Scientist: The target is a PIN family toxin component of a Burkholderiales toxin-antitoxin system.

Target sequence: MTPLPHDPPPAEAGEANPPPDPAPLRAVIDTQLLLDWLVFDEPAAAPWVQALIAGRLRWLASPWMQQECERTLRRSVLQRWSPDPQRVAQAWSIWAELHAEAPPQPRLRSRDPDDQAFLDLALACGADALLTRDRDLLVLRKRAAALGLWIGPPQQHPALRDAARP

Starting minibinder: SNEAEIALYGWVKKIAREKGDSGLMEKFGKLIEKAKTDKEIQKKIEDLLENKTDEEVLAALKELAKQ

This is the structural model for those sequences.
């Protein structure tokens, strides 16, 4: 892995050791982004999927979120893409970090009840981010930021942006 | 999130990429947003994506976007 262009060169004899790699970003990931990756093969998903595979992103999830993804995958409207349930299940098995269902978190409420489980887990786990492109979640950005939770699309997160873009 | 909205978004991104027409997301953005909650729009999108070719879907979405 090439060092970032703004970093000083790696330490040489007589200098301090290079800084350790940043801690992985701990994020809850909305179902729509998983479908971008595993069903739509959306090229814009590649940077955050690469971060996941490299261990720079930890995917925090709950069994309810897995079931929601599986239910969505079976909807007739998605059959146009011939989704592969085994590929999706394998991704969950390999990459998802499953946590117990979070109790309701009153500090942030979405107007869409199906989105609430994502907020609940993110707050209960103290996640760094909730990754989504859903406007019902995005309207909560400012309030979430006050609680230490970044909400937004992965293309806008500094840890997940393409390194080639300033 | 609604499955019709998600599927429409994915479809529009695919078509925009295939045709080299980056403006399609803007053109259909209001329709994608309506698909989150408008059940008549949801049903129309579901019927199109289940039953029609990409060219037929594109033509129908252009008509829906005029409304």

All structures and binding outcomes here are computed predictions, not measurements.

Is there any binding benefit from mutating the binder's Ser1 to His, Glu3 to Gln and Gly10 to Phe?

Colleague: None; they are a large predicted liability, leaving no reliable binding pose. Gln3 lacks the charge that paired Glu3 with target Arg75, and Phe10 may crowd target Phe40 and Trp81. The starting design remains the current lead.

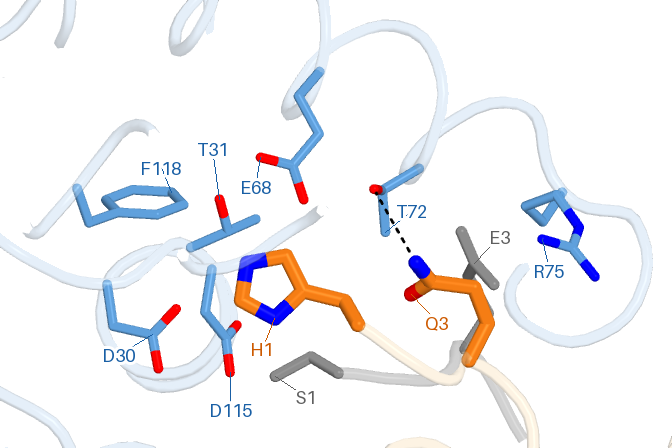
Ser1 to His and Glu3 to Gln, with old side chains gray, new ones orange, and target residues including Asp30, Thr72 and Arg75 blue. These views use one predicted model apiece and draw its polar contacts as dashes; the discussion ignores those that don't recur across predictions.

Scientist: Should Gly10 to Gln, Lys13 to Gln and Lys36 to Arg go into affinity maturation?

Colleague: Yes; predicted binding improves greatly, making this mutant the current lead. In helix 1, Gln10 hydrogen-bonds to target Asp36 and rests against Phe40, which glycine only grazed. That may outweigh the salt bridges lost from positions 13 and 36 to target Glu42 and Asp134. Arg36 still pairs with target Asp136.

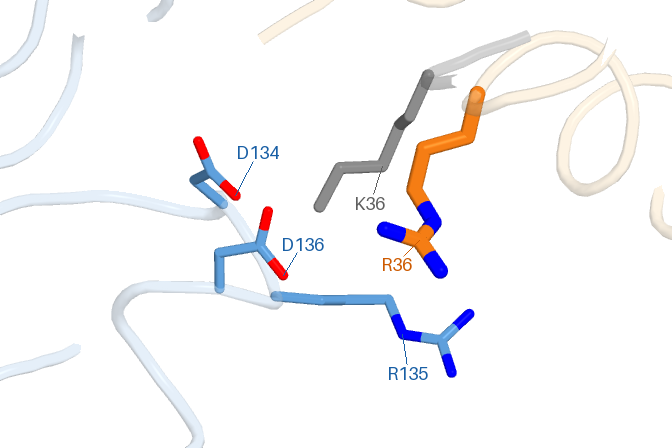
Lys36 to Arg, with target Asp134, Arg135 and Asp136.

Scientist: What's your verdict on Arg36 to Lys, Thr53 to Ile and Val57 to Asn: help, hindrance or neither?

Colleague: A major predicted hindrance, with no dependable pose. Thr53 and Val57 only brushed target Arg80, so their contacts explain little. Polar Asn57 might disturb the packing of the binder's helix 4.

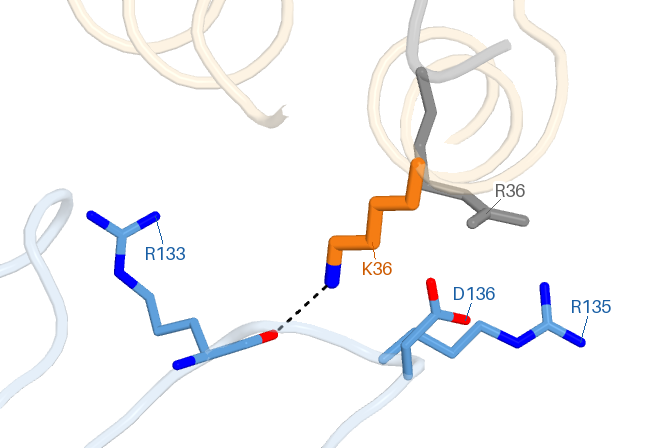
Arg36 to Lys, with target Arg133, Arg135 and Asp136.

Scientist: With Ser1 to Arg, Gln13 to Leu and Glu26 to Lys, does the binder hold on any differently?

Colleague: Yes, it is predicted to hold on better, and this becomes the current lead. Where the N-terminal serine made only glancing contacts, Arg1 forms salt bridges with target Asp30, Glu68, Asp115 and Asp134, makes a backbone hydrogen bond to Asp112 and lies against Phe118. A positive charge in that acidic pocket probably drives the gain, since Leu13 hardly reaches target Glu42 and Lys26 makes no lasting contact.

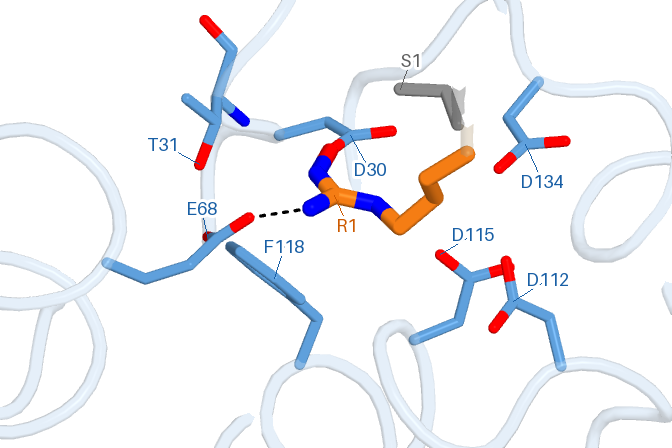
Ser1 to Arg, with target Asp30, Glu68, Asp115, Phe118 and Asp134.

Scientist: Is binding gained or reduced with Glu33 to Ala, Glu46 to Val and Val57 to Asn?

Colleague: Sharply reduced in the prediction, which finds no convincing pose. The glutamates, in helices 2 and 3, paired with target Arg135 and Arg75 respectively, and nonpolar replacements cannot do that. Asn57 is again a suspect too.

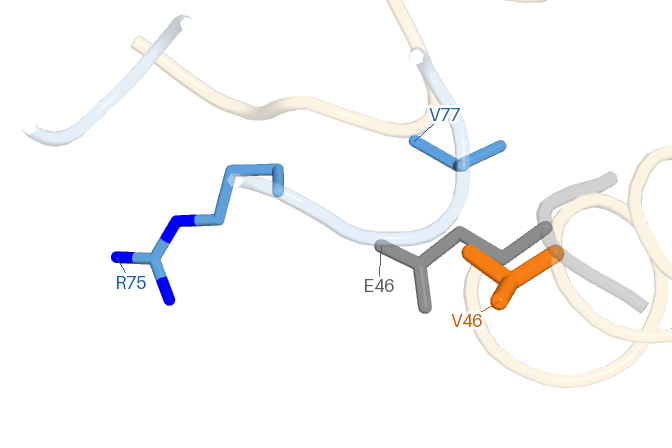
Glu46 to Val, with target Arg75 and Val77.

Scientist: Any benefit from Trp11 to Ile, Arg17 to Ile and Val57 to Trp?

Colleague: None; predicted binding is far worse and the pose uncertain. Trp11 lay against target Arg80 and Trp81, while Arg17 paired with target Glu42 and touched Pro43. Isoleucine offers neither the broad ring nor the charge, and bulky Trp57 may add strain.

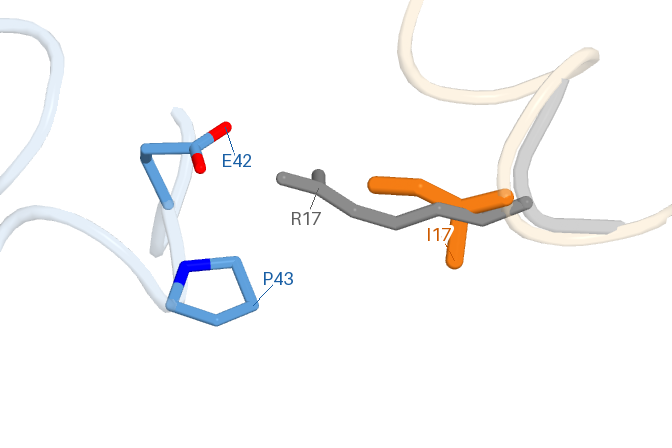
Arg17 to Ile, overlaid on the current lead's pose, with target Glu42 and Pro43.

Scientist: Should Gln10 to His, Ile15 to Met and Arg36 to Lys go forward?

Colleague: No; they weaken predicted binding. His10 keeps the hydrogen bond to target Asp36, and position 15 has no stable contact either way. However, Lys36 retains only target Asp134, losing Asp136 and Arg135, while binder Ile6 and Tyr9 slip off target Gln32 and Arg133. Those losses may add up.

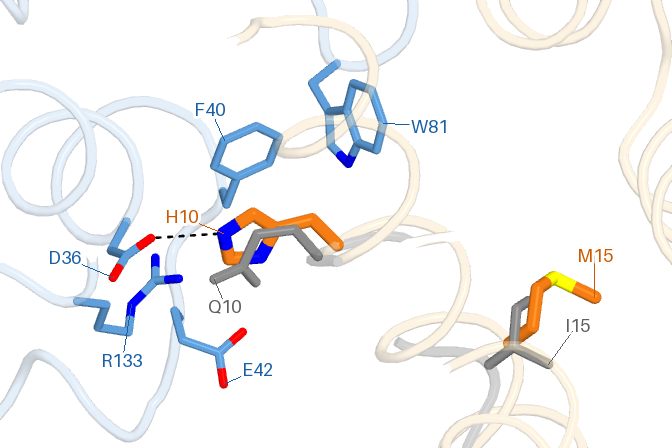
Gln10 to His and Ile15 to Met, with target Asp36, Phe40 and Glu42.

Scientist: Do Leu13 to Arg, Glu46 to Ser and Leu49 to Asp help or hinder?

Colleague: They hinder modelled binding badly, and no clear pose emerges. In helix 3, Glu46 paired with target Arg75 and joined Leu49 in covering target Val77. Serine removes the charge, and aspartate probably suits that nonpolar patch poorly.

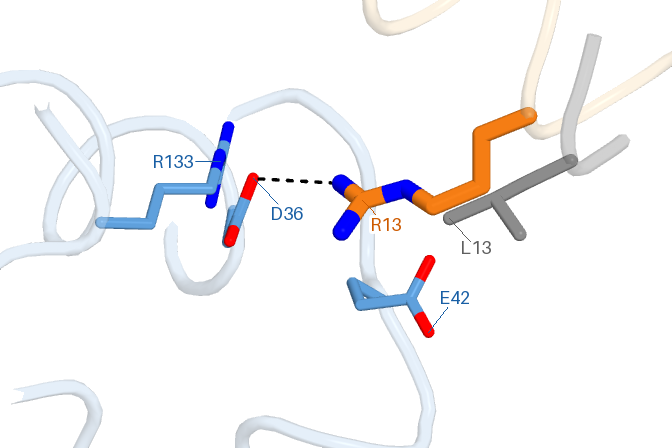
Leu13 to Arg, with target Asp36, Glu42 and Arg133.

Scientist: If we swap in Arg1 to Gln, Gln10 to Met and Arg17 to His, does the hold change?

Colleague: Yes, the predicted hold is far weaker. Gln1 hydrogen-bonds to target Asp30 but forms no salt bridges. Met10 keeps target Phe40 without the bond to Asp36, and His17 lets go of target Glu42 and Pro43. Each gives up polar interactions with target acids, so all may contribute.

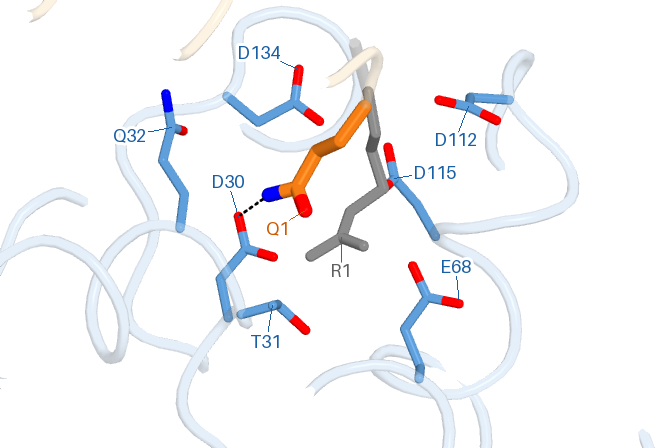
Arg1 to Gln, with target Asp30, Glu68, Asp115 and Asp134.

Scientist: Is binding gained or reduced with Ala4 to Val, Ala7 to Val and Lys52 to Asp?

Colleague: Reduced, by prediction. Val4 makes no lasting contact, Val7 adds target Leu78, and Asp52 keeps the backbone hydrogen bond to target Arg80. But binder Trp11 leaves target Arg80, and binder Glu50 loses its bond to the target's Val77 backbone. Extra bulk at position 7 may nudge the surfaces apart.

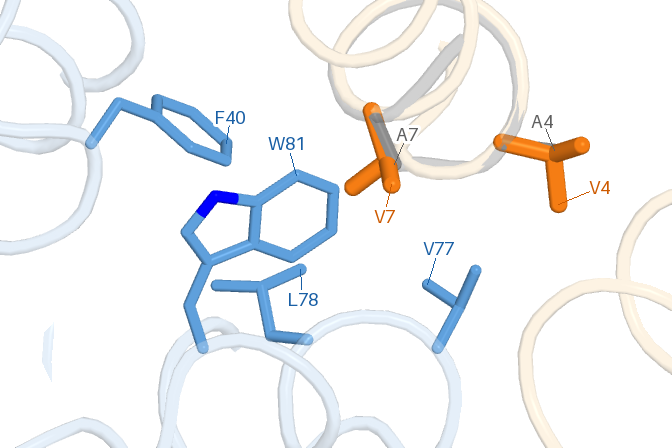
Ala7 to Val and Ala4 to Val, with target Val77, Leu78 and Trp81.

Scientist: Any benefit from Arg1 to Ser, Gln10 to Gly and Trp11 to Phe?

Colleague: None; the predicted cost is large. The two reversions surrender the acidic pocket's salt bridges and the bond to target Asp36, while the smaller Phe11 reaches target Trp81 but not Arg80. Salt bridges to target Glu42 and Arg75 also vanish, suggesting a wider loosening.

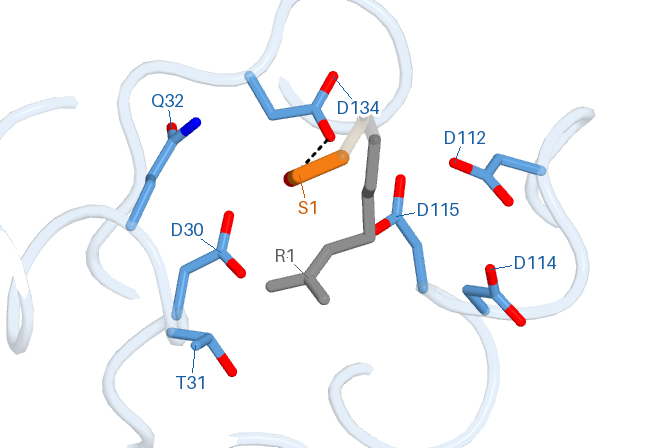
Arg1 to Ser, with target Asp30, Asp112, Asp115 and Asp134.

Scientist: Should Arg17 to Phe, Glu33 to Trp and Glu46 to Gln go into maturation?

Colleague: No; they severely undermine predicted binding, leaving no trustworthy pose. The original residues formed salt bridges with target Glu42, Arg135 and Arg75 respectively. All three replacements are neutral, but this mutant cannot show which loss matters.

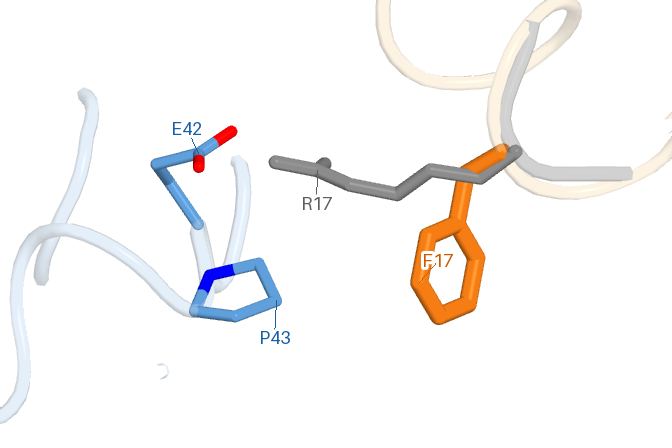
Arg17 to Phe, overlaid on the current lead's pose, with target Glu42 and Pro43.

Scientist: Your verdict on Glu3 to Leu, Ala7 to Leu and Tyr9 to Thr?

Colleague: A large predicted hindrance. Leu3 touches target Arg75 without the salt bridge, and Thr9 no longer reaches target Arg133. Leu7 adds target Phe40, but binder Gln10 switches from target Asp36 to Glu42 and binder Arg17 loses its partners, suggesting that helix 1 shifts.

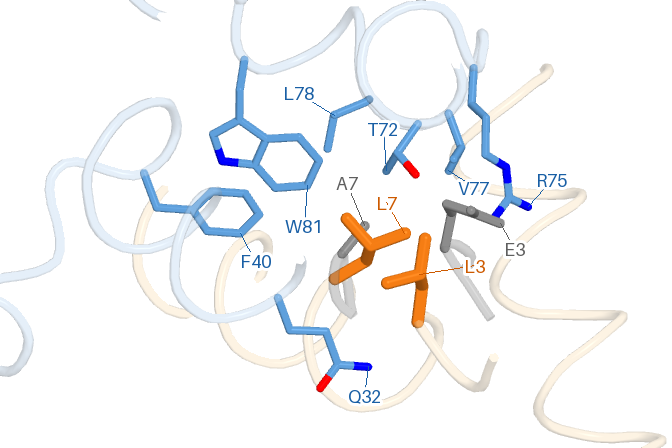
Ala7 to Leu and Glu3 to Leu, with target Phe40, Arg75, Val77 and Trp81.

Scientist: Does the binder hold on differently with Arg1 to Gln, Ala7 to Ile and Glu46 to Tyr?

Colleague: Yes, far more weakly in the prediction, with no settled pose. The charges facing the target's acidic pocket and Arg75 both disappear, and isoleucine may be too large where alanine sat against target Val77 and Trp81.

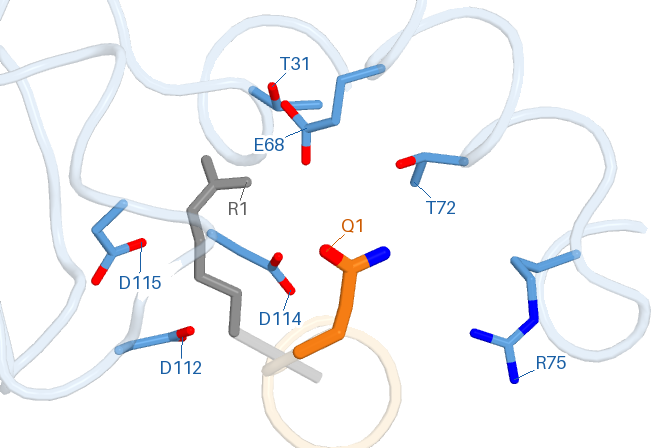
Arg1 to Gln, overlaid on the current lead's pose, with target Glu68, Asp112 and Asp115.

Scientist: Is binding gained or reduced with Glu33 to Trp, Arg36 to Lys and Glu50 to Gln?

Colleague: Neither; predicted binding is about the same, so the current lead stays. Trp33 trades the salt bridge with target Arg135 for packing and a backbone hydrogen bond. Lys36 pairs with target Asp112, Asp134 and Asp136, and Gln50 still bonds to target Ser76. This suggests that earlier mutants containing Trp33 or Lys36 suffered mainly from their other mutations.

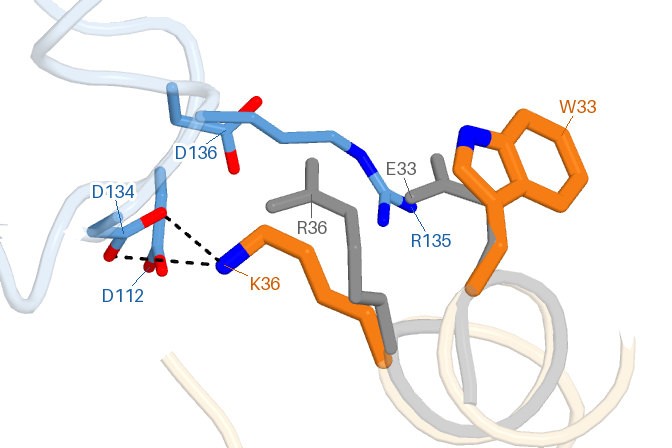
Arg36 to Lys and Glu33 to Trp, with target Asp112, Asp134, Arg135 and Asp136.

Scientist: Any benefit from Tyr9 to Trp, Leu13 to Ile and Asp54 to Gly?

Colleague: None; they are a heavy predicted liability, and the binder cannot be placed reliably. Glycine removes Asp54's salt bridge with target Arg80 and may loosen helix 4. Tryptophan might also fit poorly where Tyr9 met target Arg133.

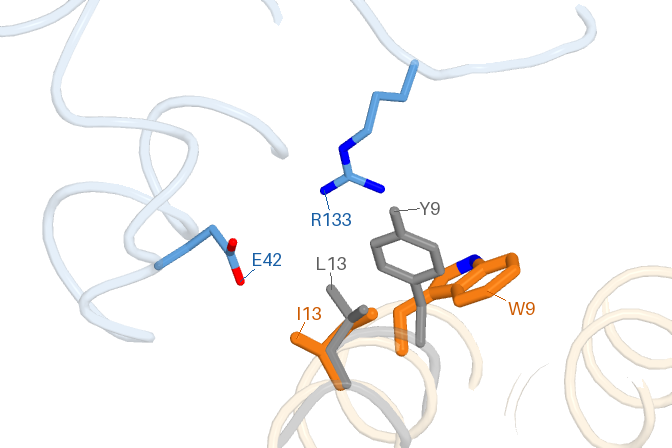
Tyr9 to Trp and Leu13 to Ile, overlaid on the current lead's pose, with target Glu42 and Arg133.

Scientist: Should Ala7 to Trp, Arg36 to Tyr and Asp54 to Gln go forward?

Colleague: No; predicted binding falls steeply. Trp7 spreads across target Leu35, Phe40, Thr72, Val77 and Leu78, apparently at the expense of packing by binder Glu3 and Ile6. Tyr36 forfeits the salt bridges to target Asp134 and Asp136, and Gln54 only skims target Arg80.

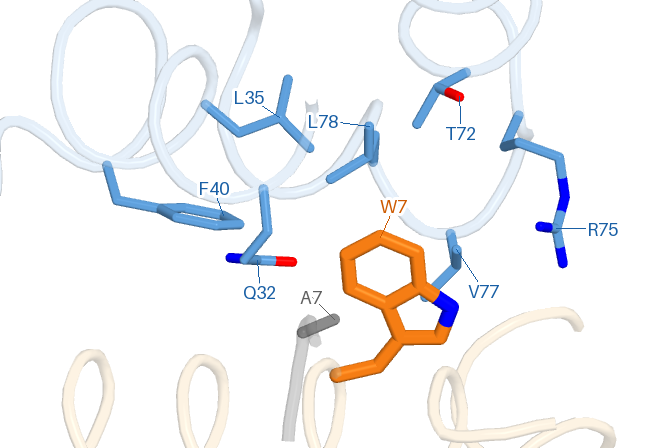
Ala7 to Trp, with target Leu35, Phe40, Thr72, Val77 and Leu78.

Scientist: Which design comes out best overall?

Colleague: The current lead, which differs from the start by Ser1 to Arg, Gly10 to Gln, Lys13 to Leu, Glu26 to Lys and Lys36 to Arg. Its predicted binding is far better, and its interface is confidently modelled.

Final sequence: RNEAEIALYQWVLKIAREKGDSGLMKKFGKLIEKARTDKEIQKKIEDLLENKTDEEVLAALKELAKQ

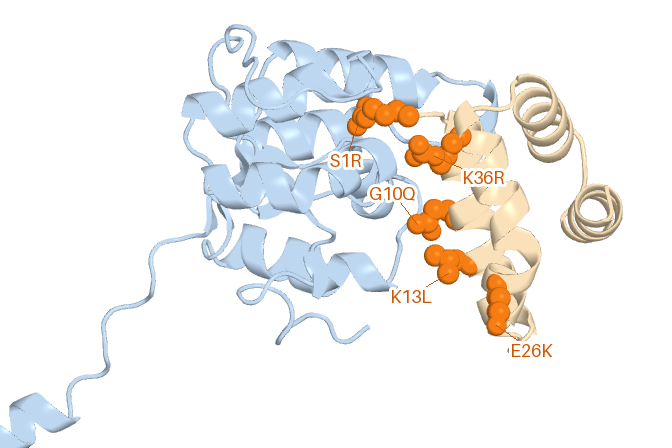
The final complex, with the target pale blue, the binder pale orange and side chains that differ from the start as orange spheres.

Scientist: So what does this target want from a binder?

Colleague: The mutations came in groups, so individual roles are inferred. The predictions favor arginine at binder position 1 for the target's acidic pocket, and glutamine at 10 to bond with target Asp36 beside Phe40. They also favor matched charges: binder Arg17 for target Glu42, arginine or lysine at 36 for target Asp134 and Asp136, binder Glu3 and Glu46 for target Arg75, and binder Asp54 for target Arg80.

For packing, they favor the binder's small Ala7, aromatic Trp11 and nonpolar Leu49 around target Val77, Arg80 and Trp81, with Ile6 against target Phe40 and Tyr9 against target Arg133. Binder positions 33 and 50 appear more tolerant. The predictions argue against neutralizing the matched charges, replacing binder Val57 or enlarging Ala7, even when a bigger side chain touches more of the target.